User: The target is a C_GCAxxG_C_C family protein from Eubacteriales.

Target sequence: MKSIEERVAEIKDKHTRGYNCAQIVLCSYAEELGIDEETLFRISEGFGAGMGGMMQTCGAVTAMFMALGLANSSGDLQACDTKPQTMKKVRELAAEFEKKNGSIVCRELKGIDTGKVLRSCDGCIEDSIRILGEYLLDD

Starting nanobody: QVQLVESGGGLVQPRGSLRLSCAASGFTPSIEAMSWYRQAPGKEREMVSTIITMTGETNYSDSVKGRFTISRDNAKNTVYLHMNSLKPEDTAVYYCNAVTRDGYPWGQGTQVTVSS

The two are predicted to dock like this:
């Protein structure tokens, strides 16, 4: 099982191979999520560059949300009973990211309208891997 | 590394027009957005216009809306700023900026001067 530092060290290589930010974050925890990496890669593909290039919510951040669903949801299709718990964790991890970086929105993080970058793309990926890892790897 | 080269600046009379170009070269990663900024003497650099590569969504500062148009030629990795109805207050150095996977390069700027 990889340490958080080992996962962070893989960011550049995966980015160079063509993974987007959401794919890097989500695939980094395939073992812990119990889902094969290819499936995680495919599910997260549309979330790059703030969801399909729209520069909205950061793909690294939305990858944390997908992981929270996998880790926290009961999957009980009849009861539908864990939504409030999952959404609360979403807000908590999003708040942690926002506290550190000033935004969860790709357009703002990249400084598209201001010329002032709040956090680099690889920095957003690193921060998300660390935030998610503290939730998934620490009890 | 991505390099950005602006061109098309110059001296123009009021109500005149200019077209600025910004060509990206040395580019390997995808450009996600391209923008024009300007800086007049003694003022801070301000956003003029942006274009999002994948959606084509554009944004303009209020001071240029209706007069300037940003466009992009994806095949050439080139963005244009069509400036119409120019005013003396548009006098500035105009800078191109790109948001890429690997960084946020700036061009060196091109001077636009609108005679008073």
């Amino acid at each position: 099982m990889k340490s958080i530092e080992e996962r962070v060290a893989e960011i550049k290589d995966k980015h160079t191979r063509g993974y987007n930010c959401a794919q890097i974050v989500l695939c980094s925890y395939a073992e812990e999520l119990g889902i094969d990496e290819e499936t995680l890669f495919r599910i997260s593909e549309g979330f790059g560059a703030g969801m399909g290039g729209m520069m909205q919510t950061c793909g690294a951040v939305t990858a944390m949300f997908m992981a929270l669903g996998l880790a926290n949801s009961s999957g009980d299709l009849q009861a539908c009973d864990t939504k409030p718990q999952t959404m609360k964790k979403v807000r908590e991890l999003a708040a942690e990211f926002e506290k550190k970086n000033g935004s969860i929105v790709c357009r703002e993080l990249k400084g598209i309208d201001t010329g002032k970058v709040l956090r680099s793309c690889d920095g957003c990926i690193e921060d998300s891997i660390r935030i998610l890892g503290e939730y998934l790897l620490d009890d | 590394q991505v390099q950005l080269v602006e061109s098309g600046g110059g001296l123009v009379q009021p109500r005149g027009s200019l077209r600025l170009s910004c060509a990206a070269s040395g580019f390997t990663p995808s450009i996600e957005a391209m923008s024009w900024y300007r800086q007049a003497p003694g003022k801070e650099r301000e956003m003029v216009s942006t274009i999002i590569t994948m959606t084509g969504e554009t944004n303009y500062s209020d001071s240029v809306k209706g007069r300037f148009t940003i466009s992009r030629d994806n095949a050439k990795n080139t963005v244009y700023l069509h400036m119409n109805s120019l005013k003396p207050e548009d006098t500035a150095v105009y800078y191109c900026n790109a948001v890429t996977r690997d960084g946020y390069p700036w061009g060196q700027g091109t001077q636009v001067t609108v005679s008073s």

All structures and outcomes here come from computation, and none from experiment.

What happens with the binder changes Thr55Asp and Tyr104Phe?

Reply: Binder Thr55 rests against target Met54, and Tyr104 against target Val117. The pair is predicted to impair binding severely. No reliable pose emerges, so neither change can be singled out, and the starting design remains the incumbent.

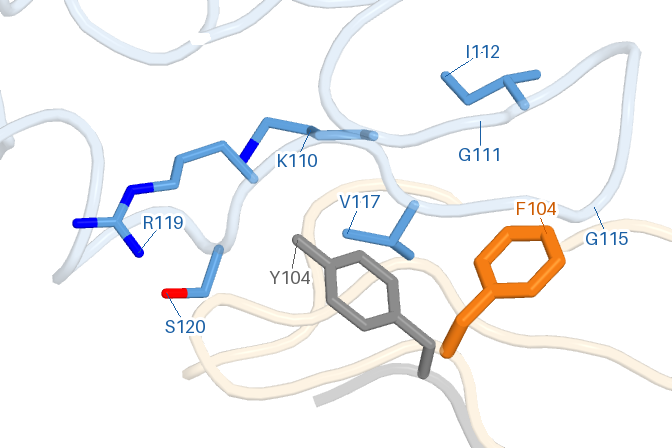
Tyr104Phe near target Lys110 and Val117, with the old side chain gray, the new one orange and target residues blue. Dashes in these pictures mark polar contacts in a single prediction; the discussion ignores those that don't recur across predictions.

User: What about Val99Leu?

Reply: Val99, in CDR3, lies against target Lys110. Predicted affinity falls. Leucine also reaches target Ile112, but binder Ala33 and Ile52 lose touch with that residue, suggesting that the longer side chain crowds its neighbours.

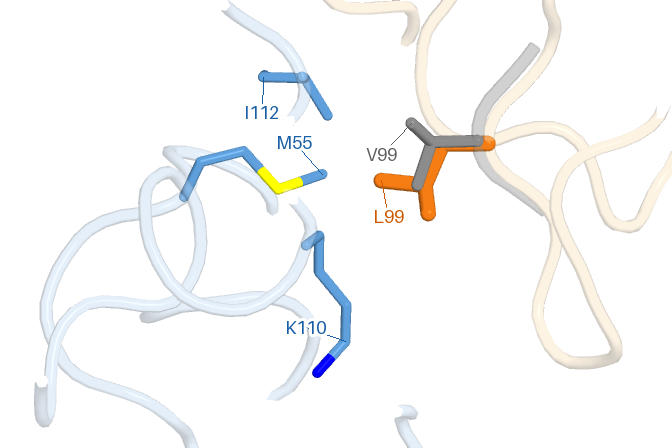
Val99Leu beside target Lys110 and Ile112.

User: And Thr50Ser with Arg101Trp?

Reply: Thr50, in CDR2, contacts target Ile112, while Arg101, in CDR3, only grazes target His15, Gly18 and Cys121. This variant outperforms the incumbent in silico and replaces it. Ser50 hydrogen-bonds to target Asp113, and Trp101 settles against target His15, Thr16 and Cys121. Binder Ser35 and Tyr37 gain hydrogen bonds to the target backbone at Ile112 and Gly111, respectively. Both the broad ring and the closer polar fit may contribute.

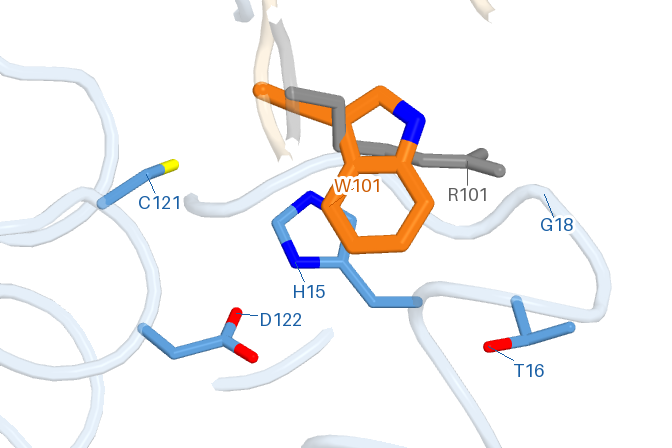
Arg101Trp beside target His15, Thr16 and Cys121.

User: How do Met54Gln and Glu57Tyr fare?

Reply: In CDR2, binder Met54 leans on target Gly53, and Glu57 brushes target Arg107. Predicted affinity falls sharply. Both replacements make only glancing contact, and binder Ser35, Tyr37 and Ser50 lose hydrogen bonds. Giving up either a nonpolar side chain or an acid near arginine could be responsible.

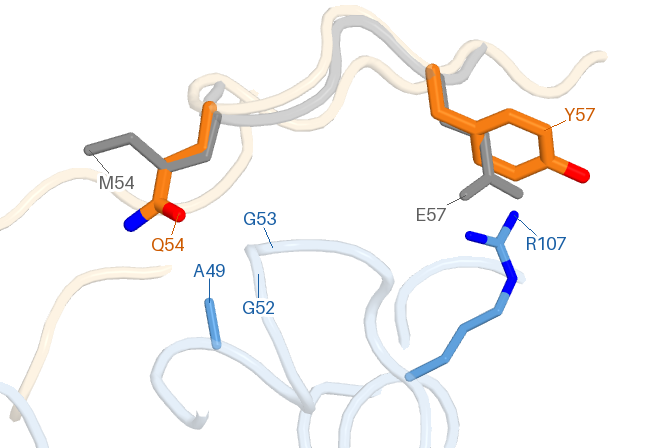
Met54Gln and Glu57Tyr near target Gly53 and Arg107, with the old binder overlaid on the new pose.

User: What do Trp101Gly and Tyr104Phe do?

Reply: Trp101 covers target His15, Thr16 and Cys121, and Tyr104 meets target Lys110 and Val117. The step is predicted to be harmful. Phe104 keeps its partners, whereas Gly101 hardly reaches the target, making the missing indole the likelier cause.

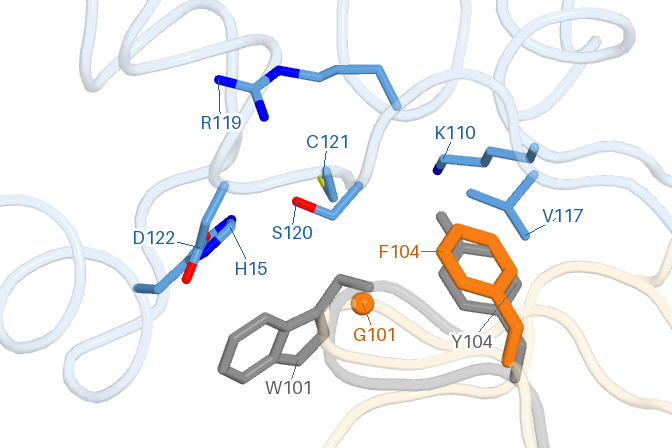
Trp101Gly and Tyr104Phe near target His15, Lys110, Val117 and Cys121.

User: What about Ser35Arg with Trp101Phe?

Reply: Ser35, in CDR1, bonds to the backbone of target Ile112, and Trp101 spans the target's His15 patch. The variant underperforms in silico. Arg35 bonds to target Gly111 instead, Phe101 retains only His15, and binder Tyr37 loses backbone bonds. Crowding and reduced ring coverage are both plausible.

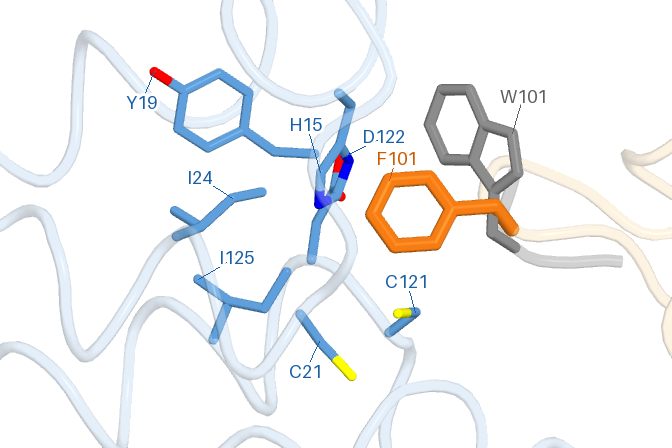
Trp101Phe near target His15 and Cys121.

User: And Ala33Phe with Ser35Ala?

Reply: Both CDR1 residues meet target Ile112, Ala33 by packing and Ser35 by a hydrogen bond. This is predicted to be very harmful, leaving no dependable pose. Phenylalanine may not fit, and alanine lacks serine's bonding hydroxyl.

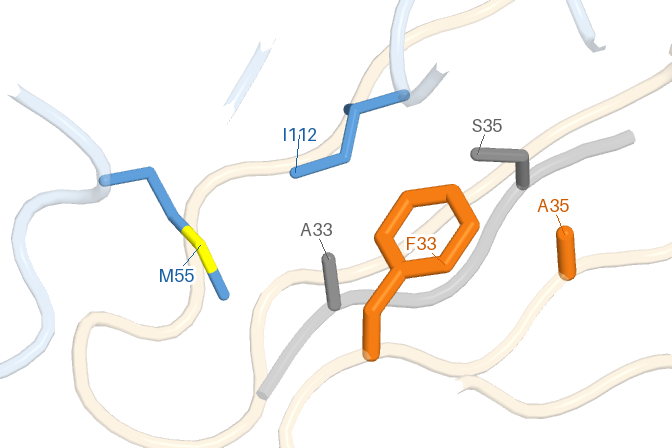
Ala33Phe and Ser35Ala near target Met55 and Ile112.

User: How does Asn59Asp do?

Reply: Asn59, in CDR2, hydrogen-bonds to target Asp113. The change is predicted to impair binding. Asp59 forms a salt bridge with target Arg107 but sits near the like-charged Asp113, and binder Ser35, Tyr37 and Ser50 lose hydrogen bonds. Repulsion probably outweighs the new attraction.

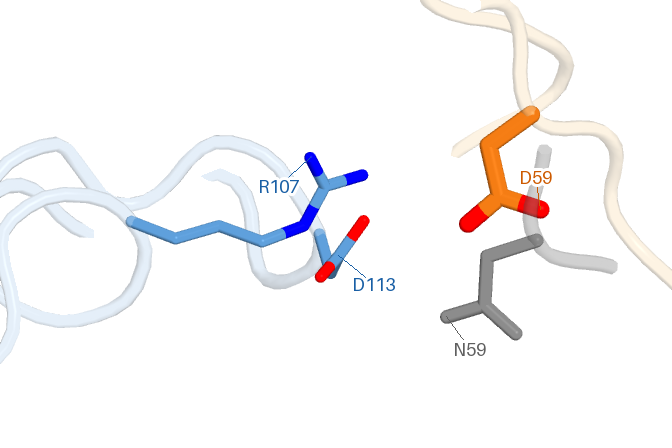
Asn59Asp beside target Arg107 and Asp113.

User: What comes of Glu32Ile and Ala33Val?

Reply: Glu32, in CDR1, forms a salt bridge with target Lys110, and Ala33 touches target Ile112. Predicted affinity drops steeply. The replacements touch the same partners, but the charge pair disappears, as do bonds from binder Ser35 and Tyr37 to the target backbone. Nonpolar bulk seems a poor substitute.

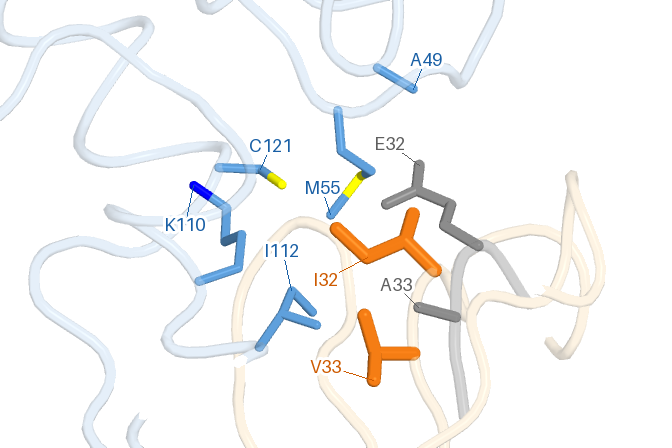
Glu32Ile and Ala33Val near target Lys110 and Ile112.

User: And Ser35Tyr with Tyr104Ser?

Reply: Ser35 bonds to target Ile112, while Tyr104 lies on target Lys110 and Val117. The pair underperforms badly in silico. Tyr35 reaches target Gly111 and Gly115, but binder Tyr37 loses backbone bonds and Ser104 makes no lasting contact. One side chain may be too large and the other too small.

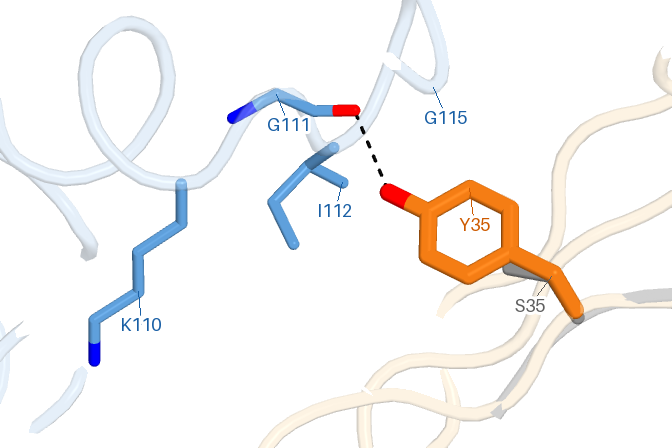
Ser35Tyr near target Gly111, Ile112 and Gly115, with the old binder overlaid on the new pose.

User: What about Gly103Thr?

Reply: Gly103, in CDR3, has no stable contact with the target. Predicted affinity rises, and this becomes the incumbent. Thr103 has none either, so contacts do not explain the gain, though threonine might stiffen the loop.

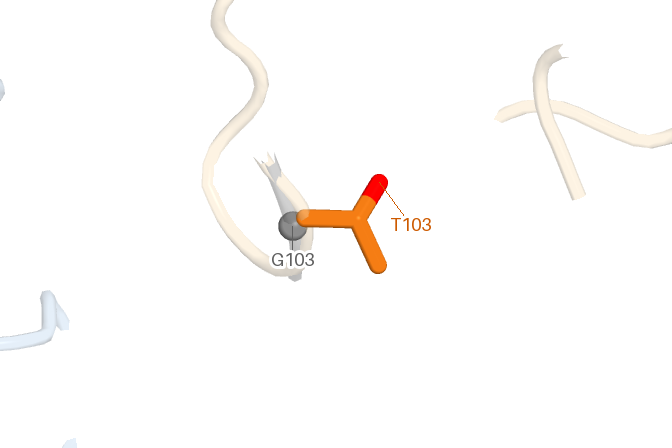
Gly103Thr, with no target residue close enough to draw.

User: And Tyr104His?

Reply: Tyr104 sits against target Lys110 and Val117. The change is predicted to be harmless but brings no clear gain, so tyrosine stays. Histidine keeps the same partners, suggesting that another flat ring can serve.

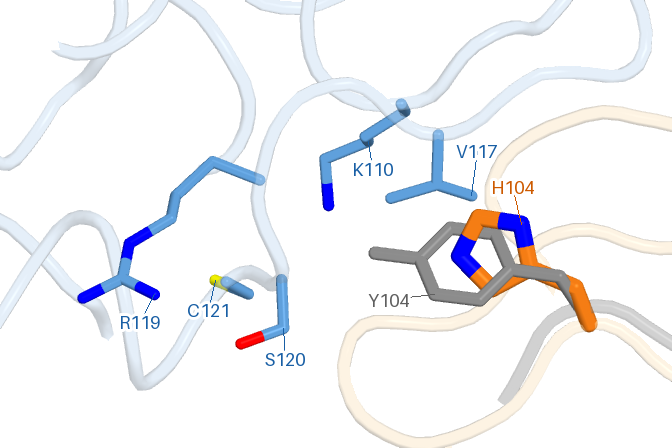
Tyr104His beside target Lys110 and Val117.

User: How do Ile52Leu and Asn59Phe fare?

Reply: Ile52, in CDR2, contacts target Met55, and Asn59 bonds to target Asp113. The step is predicted to impair binding. Leu52 touches target Met54 and Met55, and Phe59 lies against target Arg107, but the hydrogen bonds from binder positions 59 and 35 vanish. The added packing apparently cannot compensate.

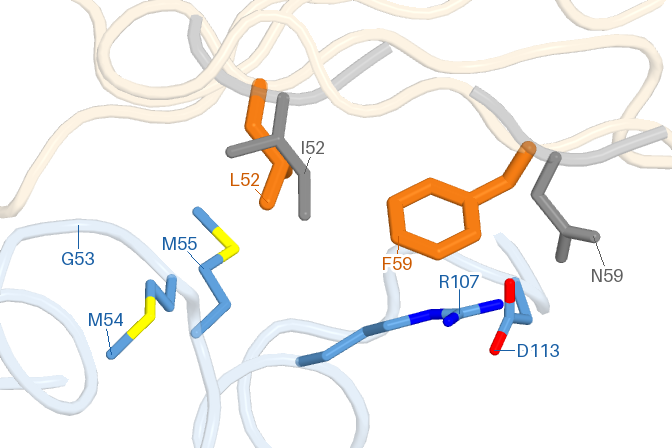
Ile52Leu and Asn59Phe near target Met54, Met55, Arg107 and Asp113.

User: What does Ala33Leu do?

Reply: Ala33 abuts target Ile112. Predicted affinity falls a long way. Leucine still touches it, but the pose shifts, and binder Ser35 and Tyr37 lose their bonds to its backbone. Together with the phenylalanine and valine variants, this suggests room for only a small side chain.

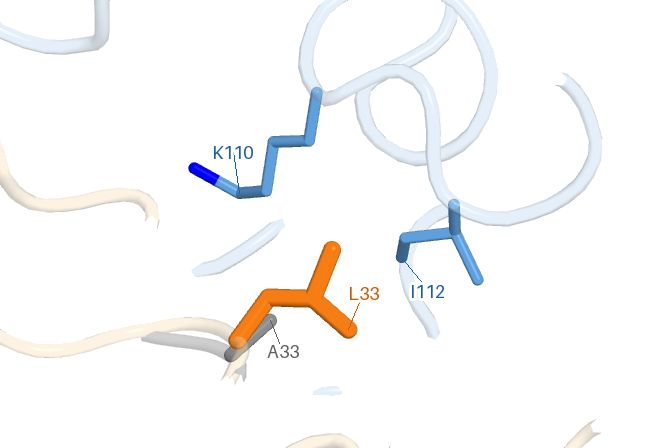
Ala33Leu near target Lys110 and Ile112, with the old binder overlaid on the new pose.

User: What about Pro29Tyr with Met54Leu?

Reply: Pro29, in CDR1, makes no consistent contact, and binder Met54 rests on target Gly53. The pair is predicted to improve binding and is carried forward. Tyr29 only brushes target Thr16, and Leu54 skims target Gly52 and Gly53. These light contacts neither explain the gain nor show which change supplies it.

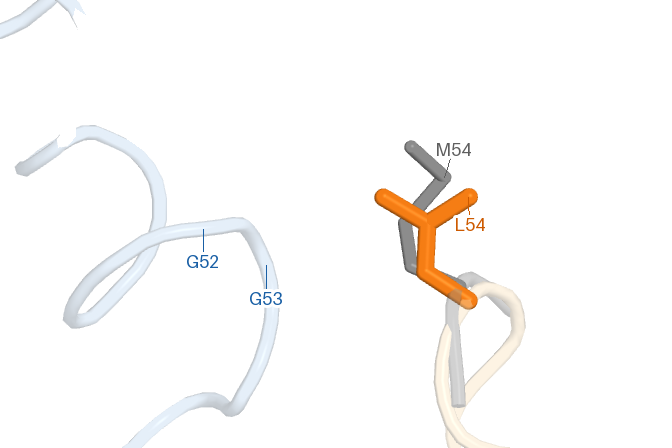
Met54Leu beside target Gly52 and Gly53.

User: And Leu54Gln?

Reply: Leu54 lightly touches target Gly52 and Gly53. The variant underperforms the incumbent in silico, although glutamine packs more fully against Gly53. Its amide may give up water without finding a hydrogen-bond partner, which would also fit the earlier glutamine variant.

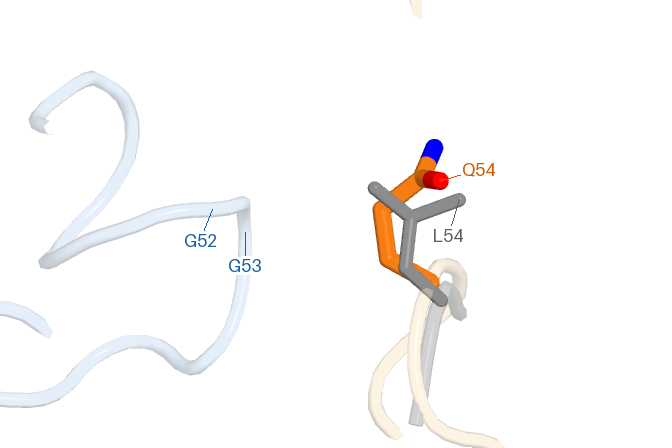
Leu54Gln beside target Gly52 and Gly53.

User: What happens with Ser35Tyr and Val99Thr?

Reply: Ser35 bonds to target Ile112, and Val99 contacts target Lys110. The step is predicted to be highly harmful, and no trustworthy pose results. Bulk at position 35 is again suspect, though it is never tested alone.

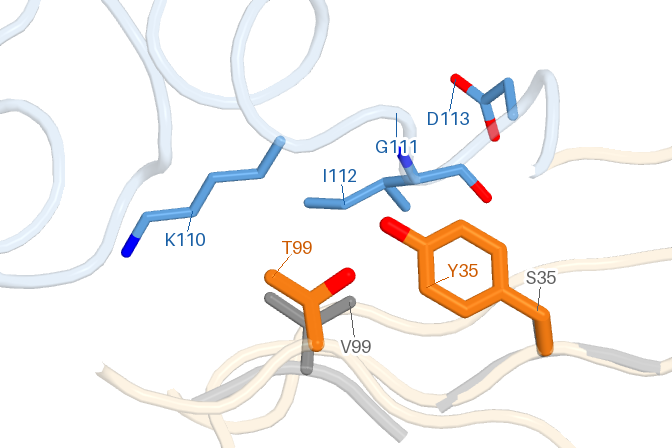
Ser35Tyr and Val99Thr near target Lys110 and Ile112, with the variant overlaid on the earlier pose.

User: How does Glu32Arg do?

Reply: Glu32 touches target Met55 and pairs with target Lys110. Predicted affinity plunges, with no credible pose. Reversing the charge probably turns attraction to the lysine into repulsion.

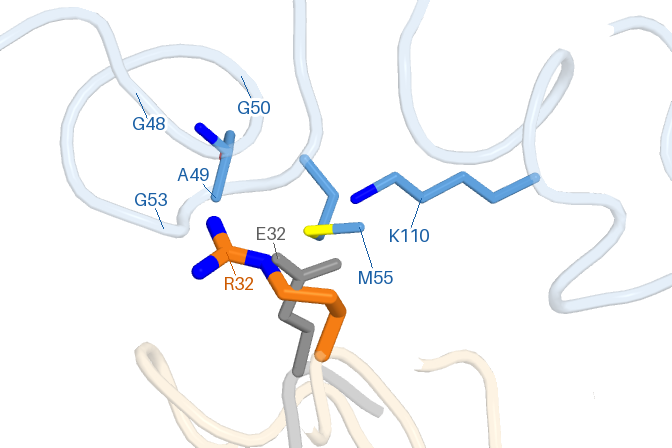
Glu32Arg near target Met55 and Lys110, with the variant overlaid on the earlier pose.

User: Which design is best overall?

Reply: The one carrying Pro29Tyr, Thr50Ser, Met54Leu, Arg101Trp and Gly103Thr, which far outperforms the start in silico.

Its sequence: QVQLVESGGGLVQPRGSLRLSCAASGFTYSIEAMSWYRQAPGKEREMVSSIITLTGETNYSDSVKGRFTISRDNAKNTVYLHMNSLKPEDTAVYYCNAVTWDTYPWGQGTQVTVSS

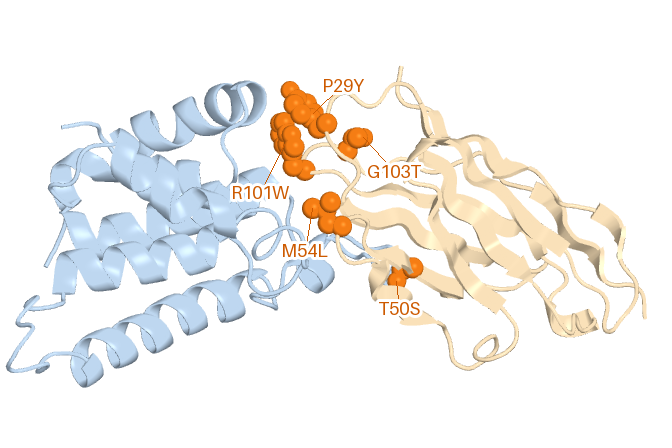
The final complex, with the target pale blue, the binder pale orange and side chains that differ from the start as orange spheres.

User: What does this target want from a binder?

Reply: The predictions favor a close fit around the target loop from Lys110 to Val117. On the binder, that means a tiny Ala33 against target Ile112, hydroxyls on Ser35 and framework Tyr37 for the loop's backbone, and neutral hydrogen-bond donors, Ser50 and Asn59, for target Asp113. Acidic Glu32 pairs with target Lys110, and in the final design Glu57 pairs with target Arg107.

Around this core, they favor tryptophan at binder position 101 over target His15, Thr16 and Cys121, a ring at 104, compact valine at 99, and leucine over glutamine at 54. Threonine at 103 is predicted to help without steady contact.

They argue against extra bulk at 33, 99 and probably 35, losing the negative charge at 32, and placing an acid beside target Asp113. New contacts appear to be a poor trade when they cost hydrogen bonds to the target loop.